# Side-chain replacements in a nanobody against an AraC/XylS-type protein

The target is an HTH araC/xylS-type domain-containing protein from Betaproteobacteria.

Target sequence: MAAQSGCTADHLSHVFARSTGEHLVAYINRLRLALAAQLLQDTSMAAKQVAWACGFASQSYFSRAFIQHHGMTPTAWRASRHTTRA

Starting nanobody, numbered sequentially along the chain: QVQLVESGGGLVQAGGSLRLSCAASGSISRIISMGWYRQAPGKQRELVAAINMFGRIKYADSVKGRFTLSRDNAKNTVYLQMNSLKPEDTAVYYCNVWTLRQYWGQGTQVTVSS

Co-folded model of the target and the binder:
């Protein structure tokens, strides 16, 4: 990864993409979405808080990205992984 | 399992400053977020400031520019520097920590006199 003071986010993303075949932002977002799925499964943290805790700037963007990656909404994901308590 | 020790509250005149601290100890595997909420009499508990595991900080709009949250990762401690305090900042301030569970401090009173 570049350590130069003049390197921009676009430049870092380009270097990453050439070396790995994946744009840096897309790679980071995949990791964040995996963490989000884990938090939805393993905690009672509200979905808005999960989005922020995983580094997403907005819940709207998070929900869209989560659907795109996991095939369902964060709410549906949690419901499919948790049993409702009496 | 996780204990939270809060300090730094008290009585201060408007325009003054206070610094709150919250140290998390015990059996801590991974901290997802740490921060502060507050509850004024007759009001619901509200977020003041929090830092996530990536170092991103969010503030309530009412405290931006006046309050600064910082974290000492080695000590699992967060600090809330409260400057330019106003009477409307009067509340009980609660430390909040998320791991796989949510933990709350006992609360520390902050009173800002006019």
């Amino acid at each position: 990864m570049a350590a130069q003071s003049g390197c921009t986010a676009d430049h870092l993303s380009h270097v990453f993409a050439r070396s790995t075949g994946e744009h840096l932002v897309a790679y980071i977002n995949r990791l964040r979405l995996a963490l989000a799925a884990q938090l939805l499964q393993d905690t009672s943290m509200a979905a808005k808080q999960v989005a922020w805790a995983c580094g997403f700037a907005s819940q709207s963007y998070f929900s869209r990205a989560f659907i795109q990656h996991h095939g369902m909404t964060p709410t549906a994901w949690r419901a499919s992984r948790h049993t409702t308590r009496a | 399992q996780v204990q939270l020790v809060e300090s730094g509250g008290g009585l201060v005149q408007a325009g003054g400053s206070l610094r709150l601290s919250c140290a998390a100890s015990g059996s801590i595997s991974r901290i997802i977020s740490m921060g502060w909420y507050r509850q004024a009499p007759g009001k619901q508990r509200e977020l003041v400031a929090a830092i996530n595991m990536f170092g991103r900080i969010k503030y309530a709009d009412s405290v931006k520019g006046r309050f600064t949250l910082s974290r000492d990762n080695a000590k699992n401690t967060v600090y809330l520097q409260m400057n330019s305090l106003k009477p409307e900042d009067t509340a009980v301030y609660y430390c909040n920590v998320w791991t796989l569970r949510q933990y709350w401090g006992q609360g520390t009173q902050v009173t800002v006199s006019s």

Every structure here, and every gain, loss or lack of change, is a computed prediction rather than a measurement.

## Round 1: Lys58Phe + Trp98Tyr

The binder's Lys58, in CDR2, rests against target Trp52, while its Trp98, in CDR3, lies on target Met45 and Gln49. With both replaced, the modelled interaction gets much weaker. No reliable binding arrangement emerges, so the contacts cannot show which replacement is responsible.

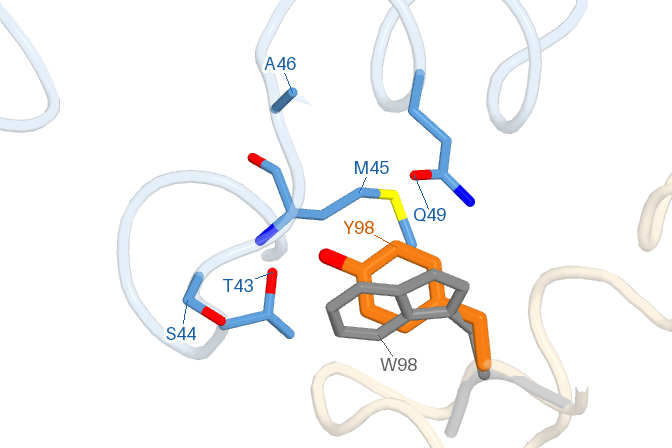
Trp98Tyr near target Met45 and Gln49, with the variant laid onto the earlier pose (old side chain gray, new orange, target blue). The close-ups each come from a single predicted structure, whose polar contacts are dashed; the description keeps to bonds found in a majority of the models.

## Round 2: Ser33Thr + Lys58Phe + Trp98Tyr

The same pair is applied to the starting design along with a replacement of CDR1's Ser33, which contacts target Trp52. Again the modelled interaction is far weaker. The binder has no dependable placement, and threonine's extra methyl group does not rescue the pair.

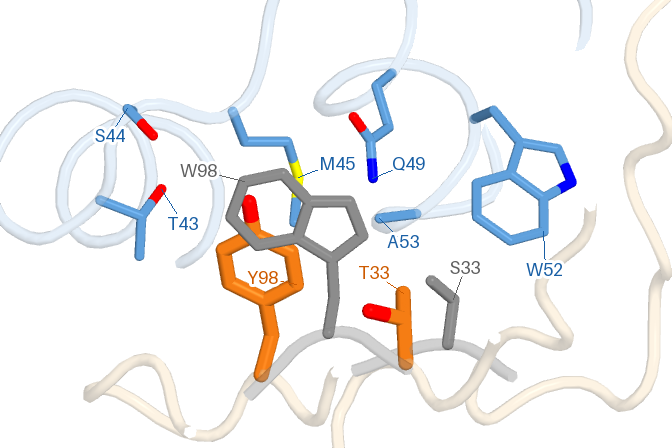
Trp98Tyr and Ser33Thr with target Met45, Gln49, Trp52 and Ala53.

## Round 3: Ile51Thr + Lys58Arg

In the binder's CDR2, Ile51 only grazes target Trp52, whereas Lys58 packs against it. Replacing them weakens the modelled interaction. Thr51 and Arg58 make essentially the same contacts as before, and Arg58 keeps the positive charge, leaving the loss unexplained.

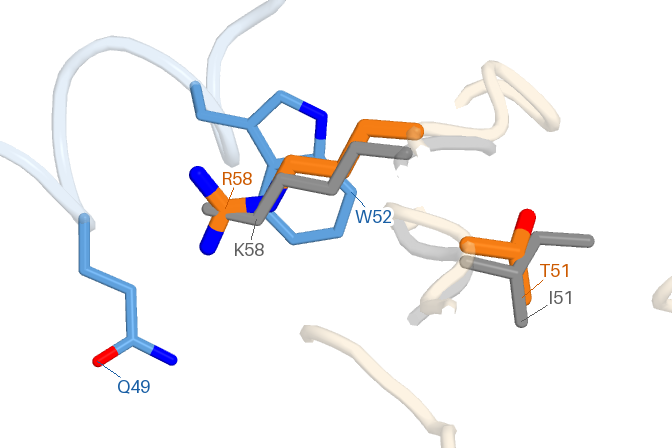
Lys58Arg and Ile51Thr beside target Gln49 and Trp52.

## Round 4: Ile32Leu + Lys58Tyr

Binder Ile32, in CDR1, meets the helical target residue Leu39, and Lys58 lies on target Trp52. The modelled interaction becomes much weaker. The complex is too uncertain to separate the effect of altered branching at 32 from that of a ring at 58.

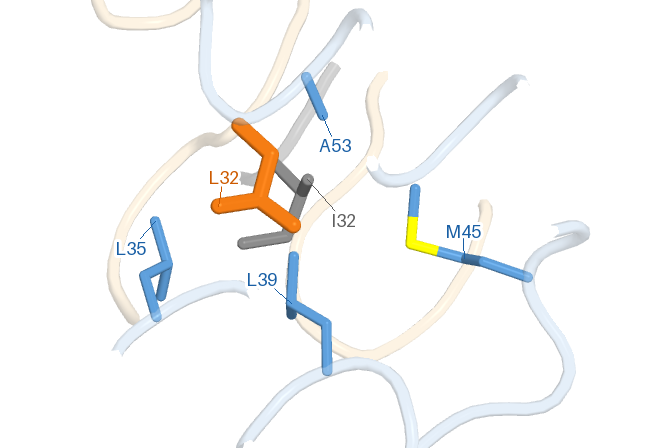
Ile32Leu among target Leu35, Leu39, Met45 and Ala53.

## Round 5: Ser33Met + Phe54Asp + Arg56Leu

Binder Ser33 touches target Trp52; in CDR2, Phe54 covers target Leu35 and Cys54, and Arg56 lies against target Ala57. The result is a weaker modelled interaction.

Met33 reaches target Gln49 as well as Trp52, Asp54 forms a salt bridge with target Arg32, and Leu56 merely brushes Trp52. An exposed salt bridge may not repay the lost nonpolar packing, although the replacements cannot be judged separately.

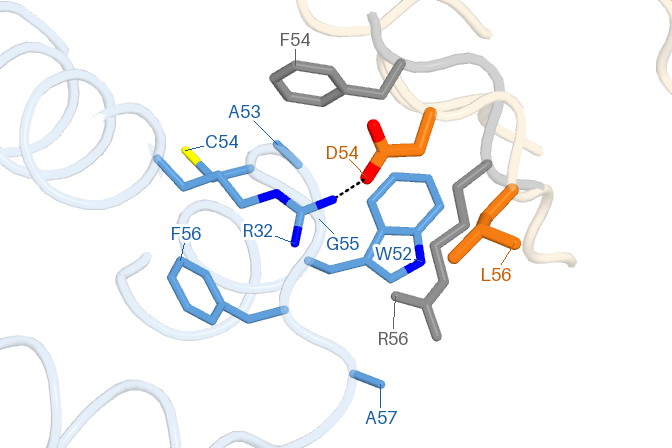
Phe54Asp and Arg56Leu near target Arg32, Trp52, Cys54 and Ala57.

## Round 6: Ser33Thr + Trp98Tyr

In the starting binder, Ser33 sits against target Trp52, and Trp98 against target Met45 and Gln49. The modelled interaction gets stronger, and this variant becomes the best design so far.

Thr33 now contacts target Ala53 too, plausibly through its added methyl. The smaller Tyr98 lies on target Thr43 and Met45, perhaps freeing target Gln49 for its new hydrogen bond with binder Tyr37. Binder Leu100 also gains target Leu39. Round 2 differs only by Lys58Phe, which therefore accounts for the loss in that setting.

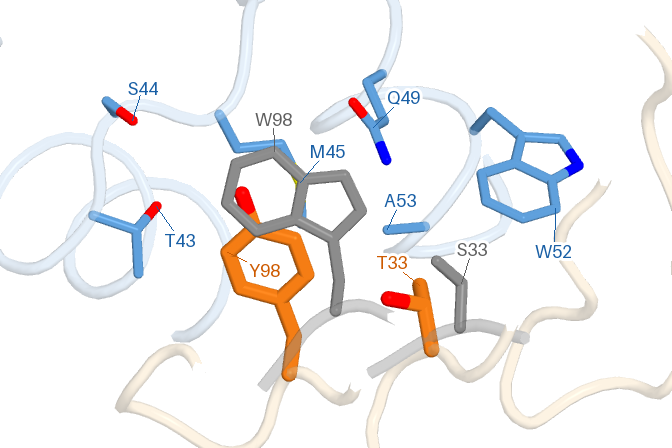
Trp98Tyr and Ser33Thr with target Thr43, Met45, Trp52 and Ala53.

## Round 7: Met53Phe + Lys58Ile + Thr99Ile

The design carrying Thr33 and Tyr98 is now the parent. Its Met53 (CDR2) skims target Leu35 and Ala53, Thr99 (CDR3) skims target Leu39, and Lys58 rests on target Trp52. The modelled interaction weakens sharply. All three new side chains are hydrophobic, but without a trustworthy structure the cause remains open.

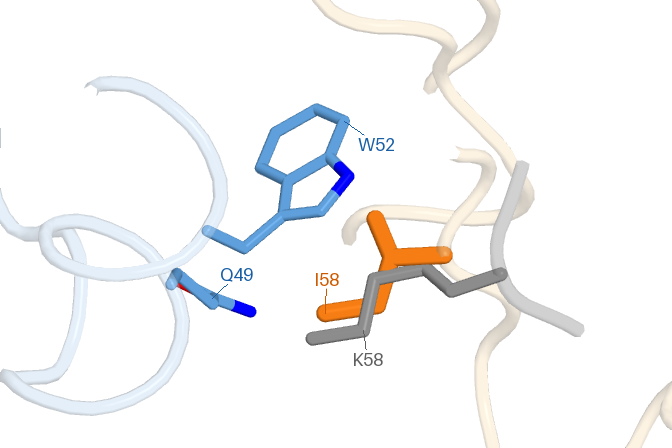
Lys58Ile beside target Gln49 and Trp52.

## Round 8: Met53Ile + Arg56Ser + Gln102Glu

These binder residues touch the target only lightly: Met53 at Leu35 and Ala53, Arg56 at Trp52 and the Gly55 to Ala57 stretch, and CDR3's Gln102 at Ser44. The modelled interaction comes out weaker.

Ser56 hydrogen-bonds to target Trp52 and Glu102 to target Ser44, while Ile53 retains only a faint contact with target Ala53. The new bonds do not explain a loss; the branched Ile53 may suit the loop less well.

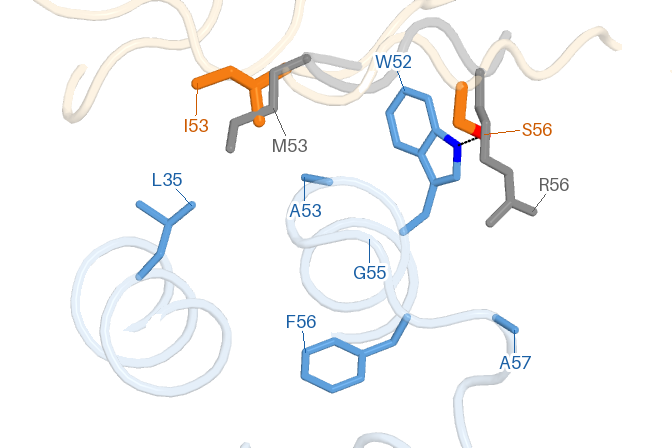
Arg56Ser and Met53Ile near target Leu35, Trp52, Ala53 and Gly55.

## Round 9: Ile51Leu + Asn52Asp + Lys58Arg

Binder Asn52, in CDR2, hydrogen-bonds to the backbone of target Trp52 and packs against that residue and Ala53. Binder Ile51 grazes the same tryptophan, and Lys58 lies on it. A much weaker modelled interaction follows, with no credible placement. Aspartate lacks asparagine's hydrogen-donating amide and could leave a charge buried, though it is not tested alone.

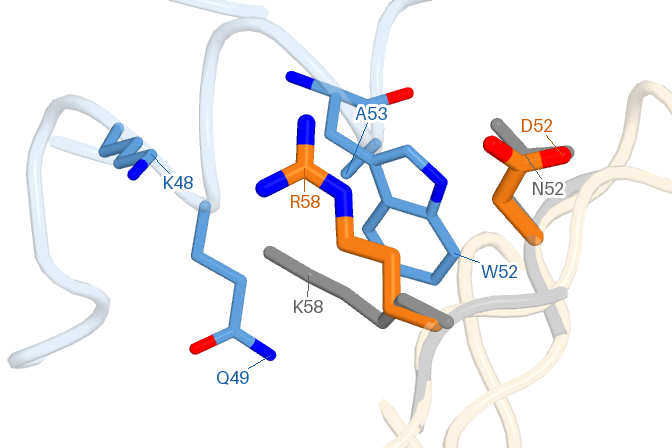
Lys58Arg and Asn52Asp near target Gln49, Trp52 and Ala53, with the variant laid onto the earlier pose.

## Round 10: Ile32Leu + Lys58Tyr + Thr99Gly

Binder Ile32 now contacts target Leu35 and Leu39, Lys58 contacts target Trp52, and Thr99 just reaches target Leu39. The modelled interaction is far weaker. As in round 4, which shares the first two replacements, the binder's position is unresolved; Gly99 may also loosen CDR3.

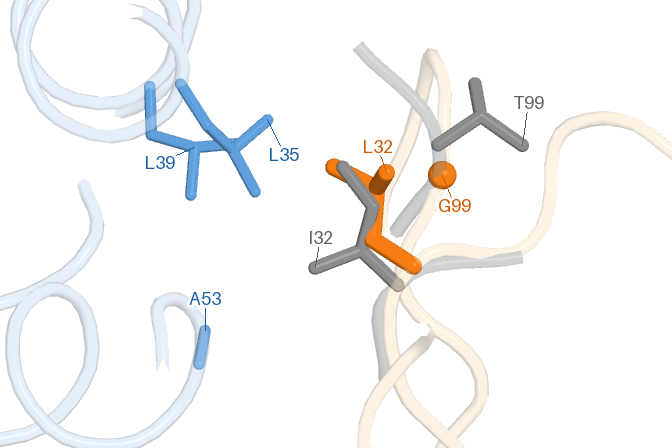
Ile32Leu and Thr99Gly near target Leu35, Leu39 and Ala53.

## Round 11: Ile51Val + Lys58Phe

Both binder positions border target Trp52, Ile51 marginally and Lys58 closely. Their replacement greatly weakens the modelled interaction. Val51 and Phe58 preserve those contacts, but binder Tyr37 loses its hydrogen bond to target Gln49. The ring may fit poorly among its present neighbours, although the contacts hardly explain so large a drop.

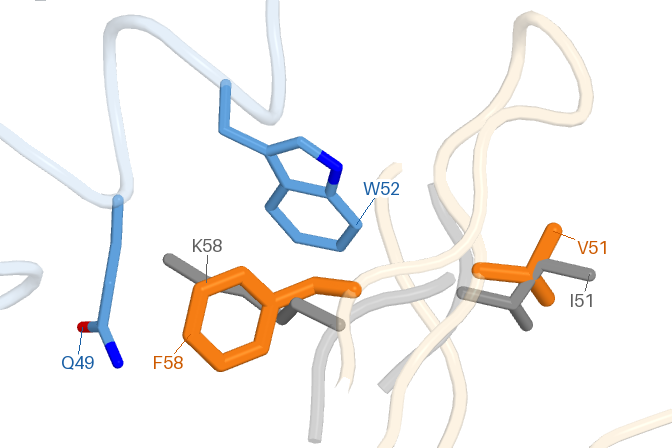
Lys58Phe and Ile51Val beside target Gln49 and Trp52.

## Round 12: Phe54Arg + Ile57Leu + Tyr98Leu

Binder Phe54 lies on target Cys54 and Gly55, Ile57 (CDR2) brushes target Trp52, and Tyr98 covers target Thr43 and Met45. The modelled interaction stays about the same, and the parent is retained.

Arg54 packs against target Gly55 and Arg32, bringing like charges together, while Leu57 remains peripheral. Leu98 meets target Leu39 and Met45, and binder Ile32 and Met53 gain target Ala53 and Cys54, respectively. This packing may offset the repulsion and the loss of binder Tyr37's hydrogen bond.

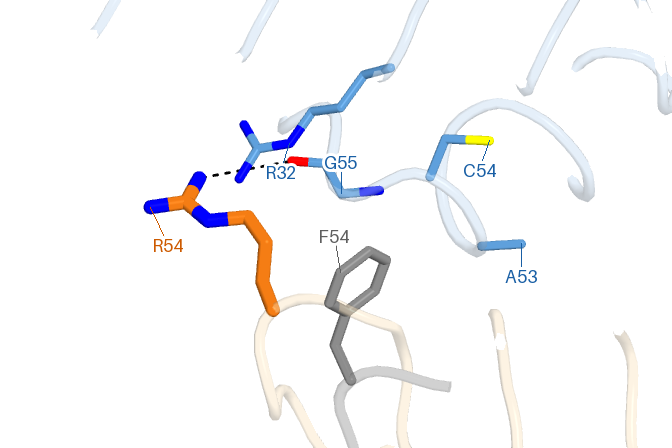
Phe54Arg near target Arg32, Cys54 and Gly55.

## Round 13: Arg56Ser + Lys58Phe + Gln102Glu

Binder Arg56 loosely borders target Trp52 and Gly55 to Ala57, Lys58 rests on Trp52, and Gln102 grazes target Ser44. This combination strengthens the modelled interaction and is carried forward.

Ser56 hydrogen-bonds to target Trp52, Phe58 spans target Gln49 and Trp52, and Glu102 packs against target Thr43. Binder Thr33, Leu47 and Tyr98 gain target Met45, Gln49 and Leu39, respectively, although some contacts, including binder Tyr37's hydrogen bond, disappear. Every earlier ring at 58 had Arg56 nearby, so the small serine may be what lets it fit. Ser56 and Glu102 also appear in round 8, suggesting that the combination matters.

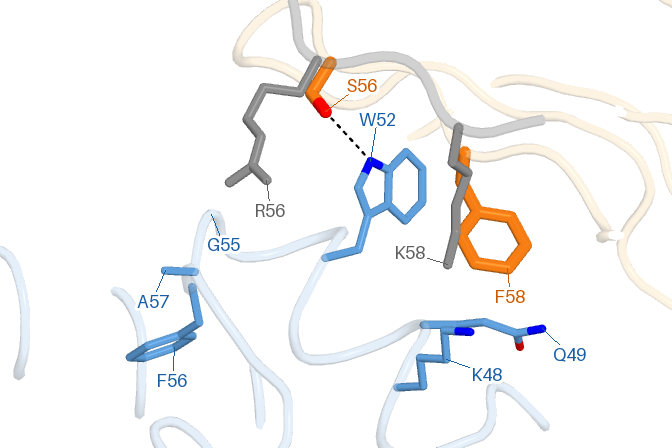
Lys58Phe and Arg56Ser near target Gln49, Trp52 and Gly55.

## Round 14: Ile51Val + Phe58Tyr + Leu100Met

In the new parent, Ile51 skims target Trp52, Phe58 covers target Gln49 and Trp52, and CDR3's Leu100 lightly touches target Leu35, Gln38 and Asp42. The modelled interaction gets stronger, making this the best design so far.

Tyr58 keeps the ring contacts and adds a hydrogen bond to target Gln49, presumably through its hydroxyl. The flexible Met100 settles against target Gln38, while Val51 stays marginal. Either new contact could contribute to the gain.

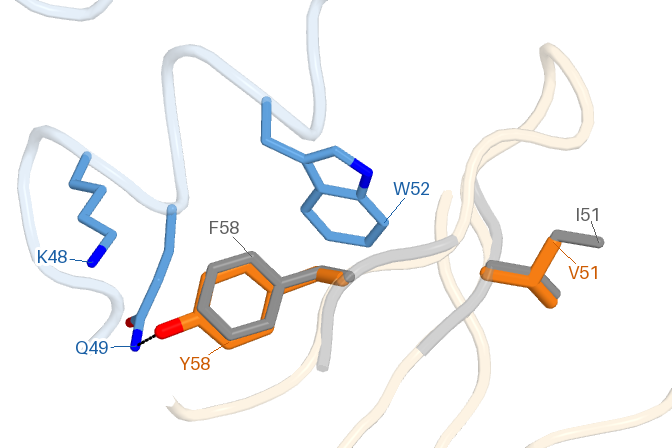
Phe58Tyr and Ile51Val near target Lys48, Gln49 and Trp52.

## Round 15: Tyr58Met + Tyr98Trp + Met100Val

Binder Tyr58 hydrogen-bonds to target Gln49 and lies on Trp52. Tyr98 now packs against target Leu39, Asp42 and Thr43, hydrogen-bonding to Asp42, and Met100 contacts target Gln38. Replacing all three leaves the modelled interaction much weaker.

Met58 touches target Lys48 and Trp52, Trp98 keeps target Leu39 and Thr43, and the shorter Val100 makes no stable contact. Binder Tyr37 regains its bond to target Gln49, but losing both replaced tyrosines' hydrogen bonds and nearby packing probably outweighs it.

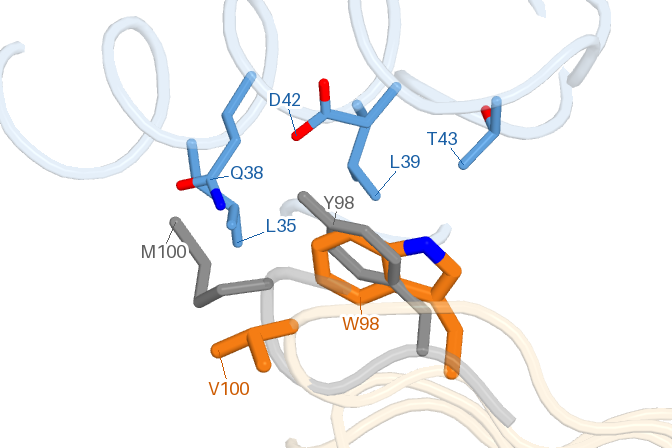
Tyr98Trp and Met100Val near target Gln38, Leu39, Asp42 and Thr43.

## Round 16: Val51Ile + Ser56Arg + Tyr98Trp

Binder Val51 grazes target Trp52, Ser56 hydrogen-bonds to it through backbone and side chain, and Tyr98 bonds to target Asp42 beside Leu39 and Thr43. The modelled interaction gets far weaker.

The binder shifts, leaving Ile51 and Arg56 only brushing target Trp52 and Trp98 on target Thr43 and Met45. The unchanged Tyr58 loses its bond to target Gln49. This is consistent with Arg56 hindering a ring at 58, although the bulkier Trp98 may share responsibility.

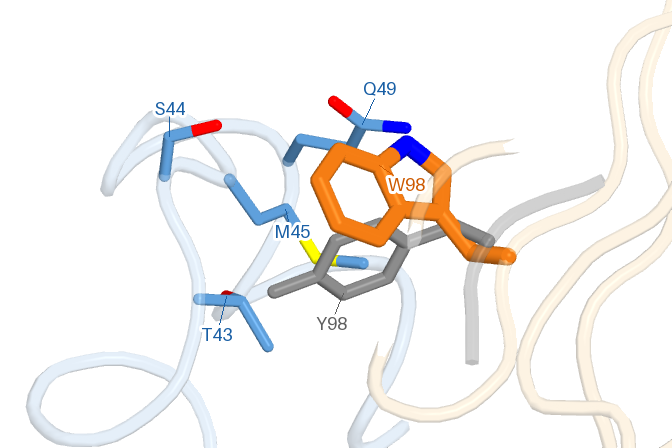
Tyr98Trp near target Thr43, Met45 and Gln49, with the old binder laid onto the new pose.

## What the predictions favor for this target

The best design overall comes from round 14 and carries Ser33Thr + Ile51Val + Arg56Ser + Lys58Tyr + Trp98Tyr + Leu100Met + Gln102Glu. Its modelled interaction is much stronger than the starting design's, and its interface is confidently predicted.

Final sequence: QVQLVESGGGLVQAGGSLRLSCAASGSISRIITMGWYRQAPGKQRELVAAVNMFGSIYYADSVKGRFTLSRDNAKNTVYLQMNSLKPEDTAVYYCNVYTMREYWGQGTQVTVSS

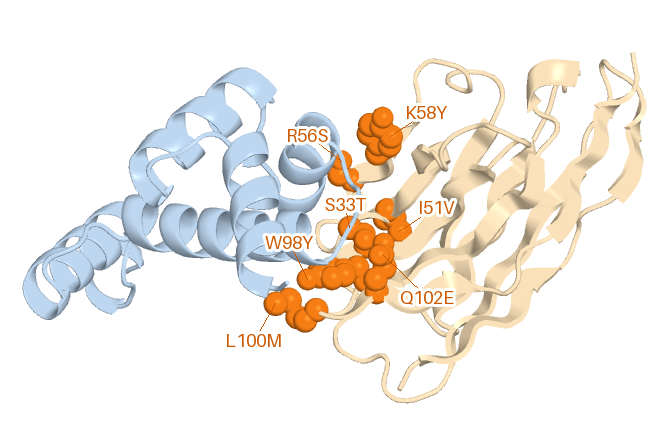
The final complex, with the target pale blue, the binder pale orange and side chains differing from the start as orange spheres.

The interface centres on target Trp52. The predictions favor surrounding it with compact binder residues: Thr33 and Ala50 for packing, and Asn52 and Ser56 for hydrogen bonds. At binder position 58 they favor a tyrosine that covers Trp52 and bonds to target Gln49, provided it is accompanied by Ser56.

Along the target's Leu35 to Thr43 stretch, they favor binder Tyr98, which combines packing with a bond to Asp42, supported by nonpolar Ile32 and flexible Met100. Binder Phe54 covers target Cys54 and Gly55, and neither charged replacement there accompanies a gain.

The predictions argue against a ring at binder position 58 while Arg56 remains, and against restoring Trp98. More tentatively, they disfavor Asp52, Leu32 and a short side chain at 100. Because replacements always come in groups, these preferences are best supported as combinations.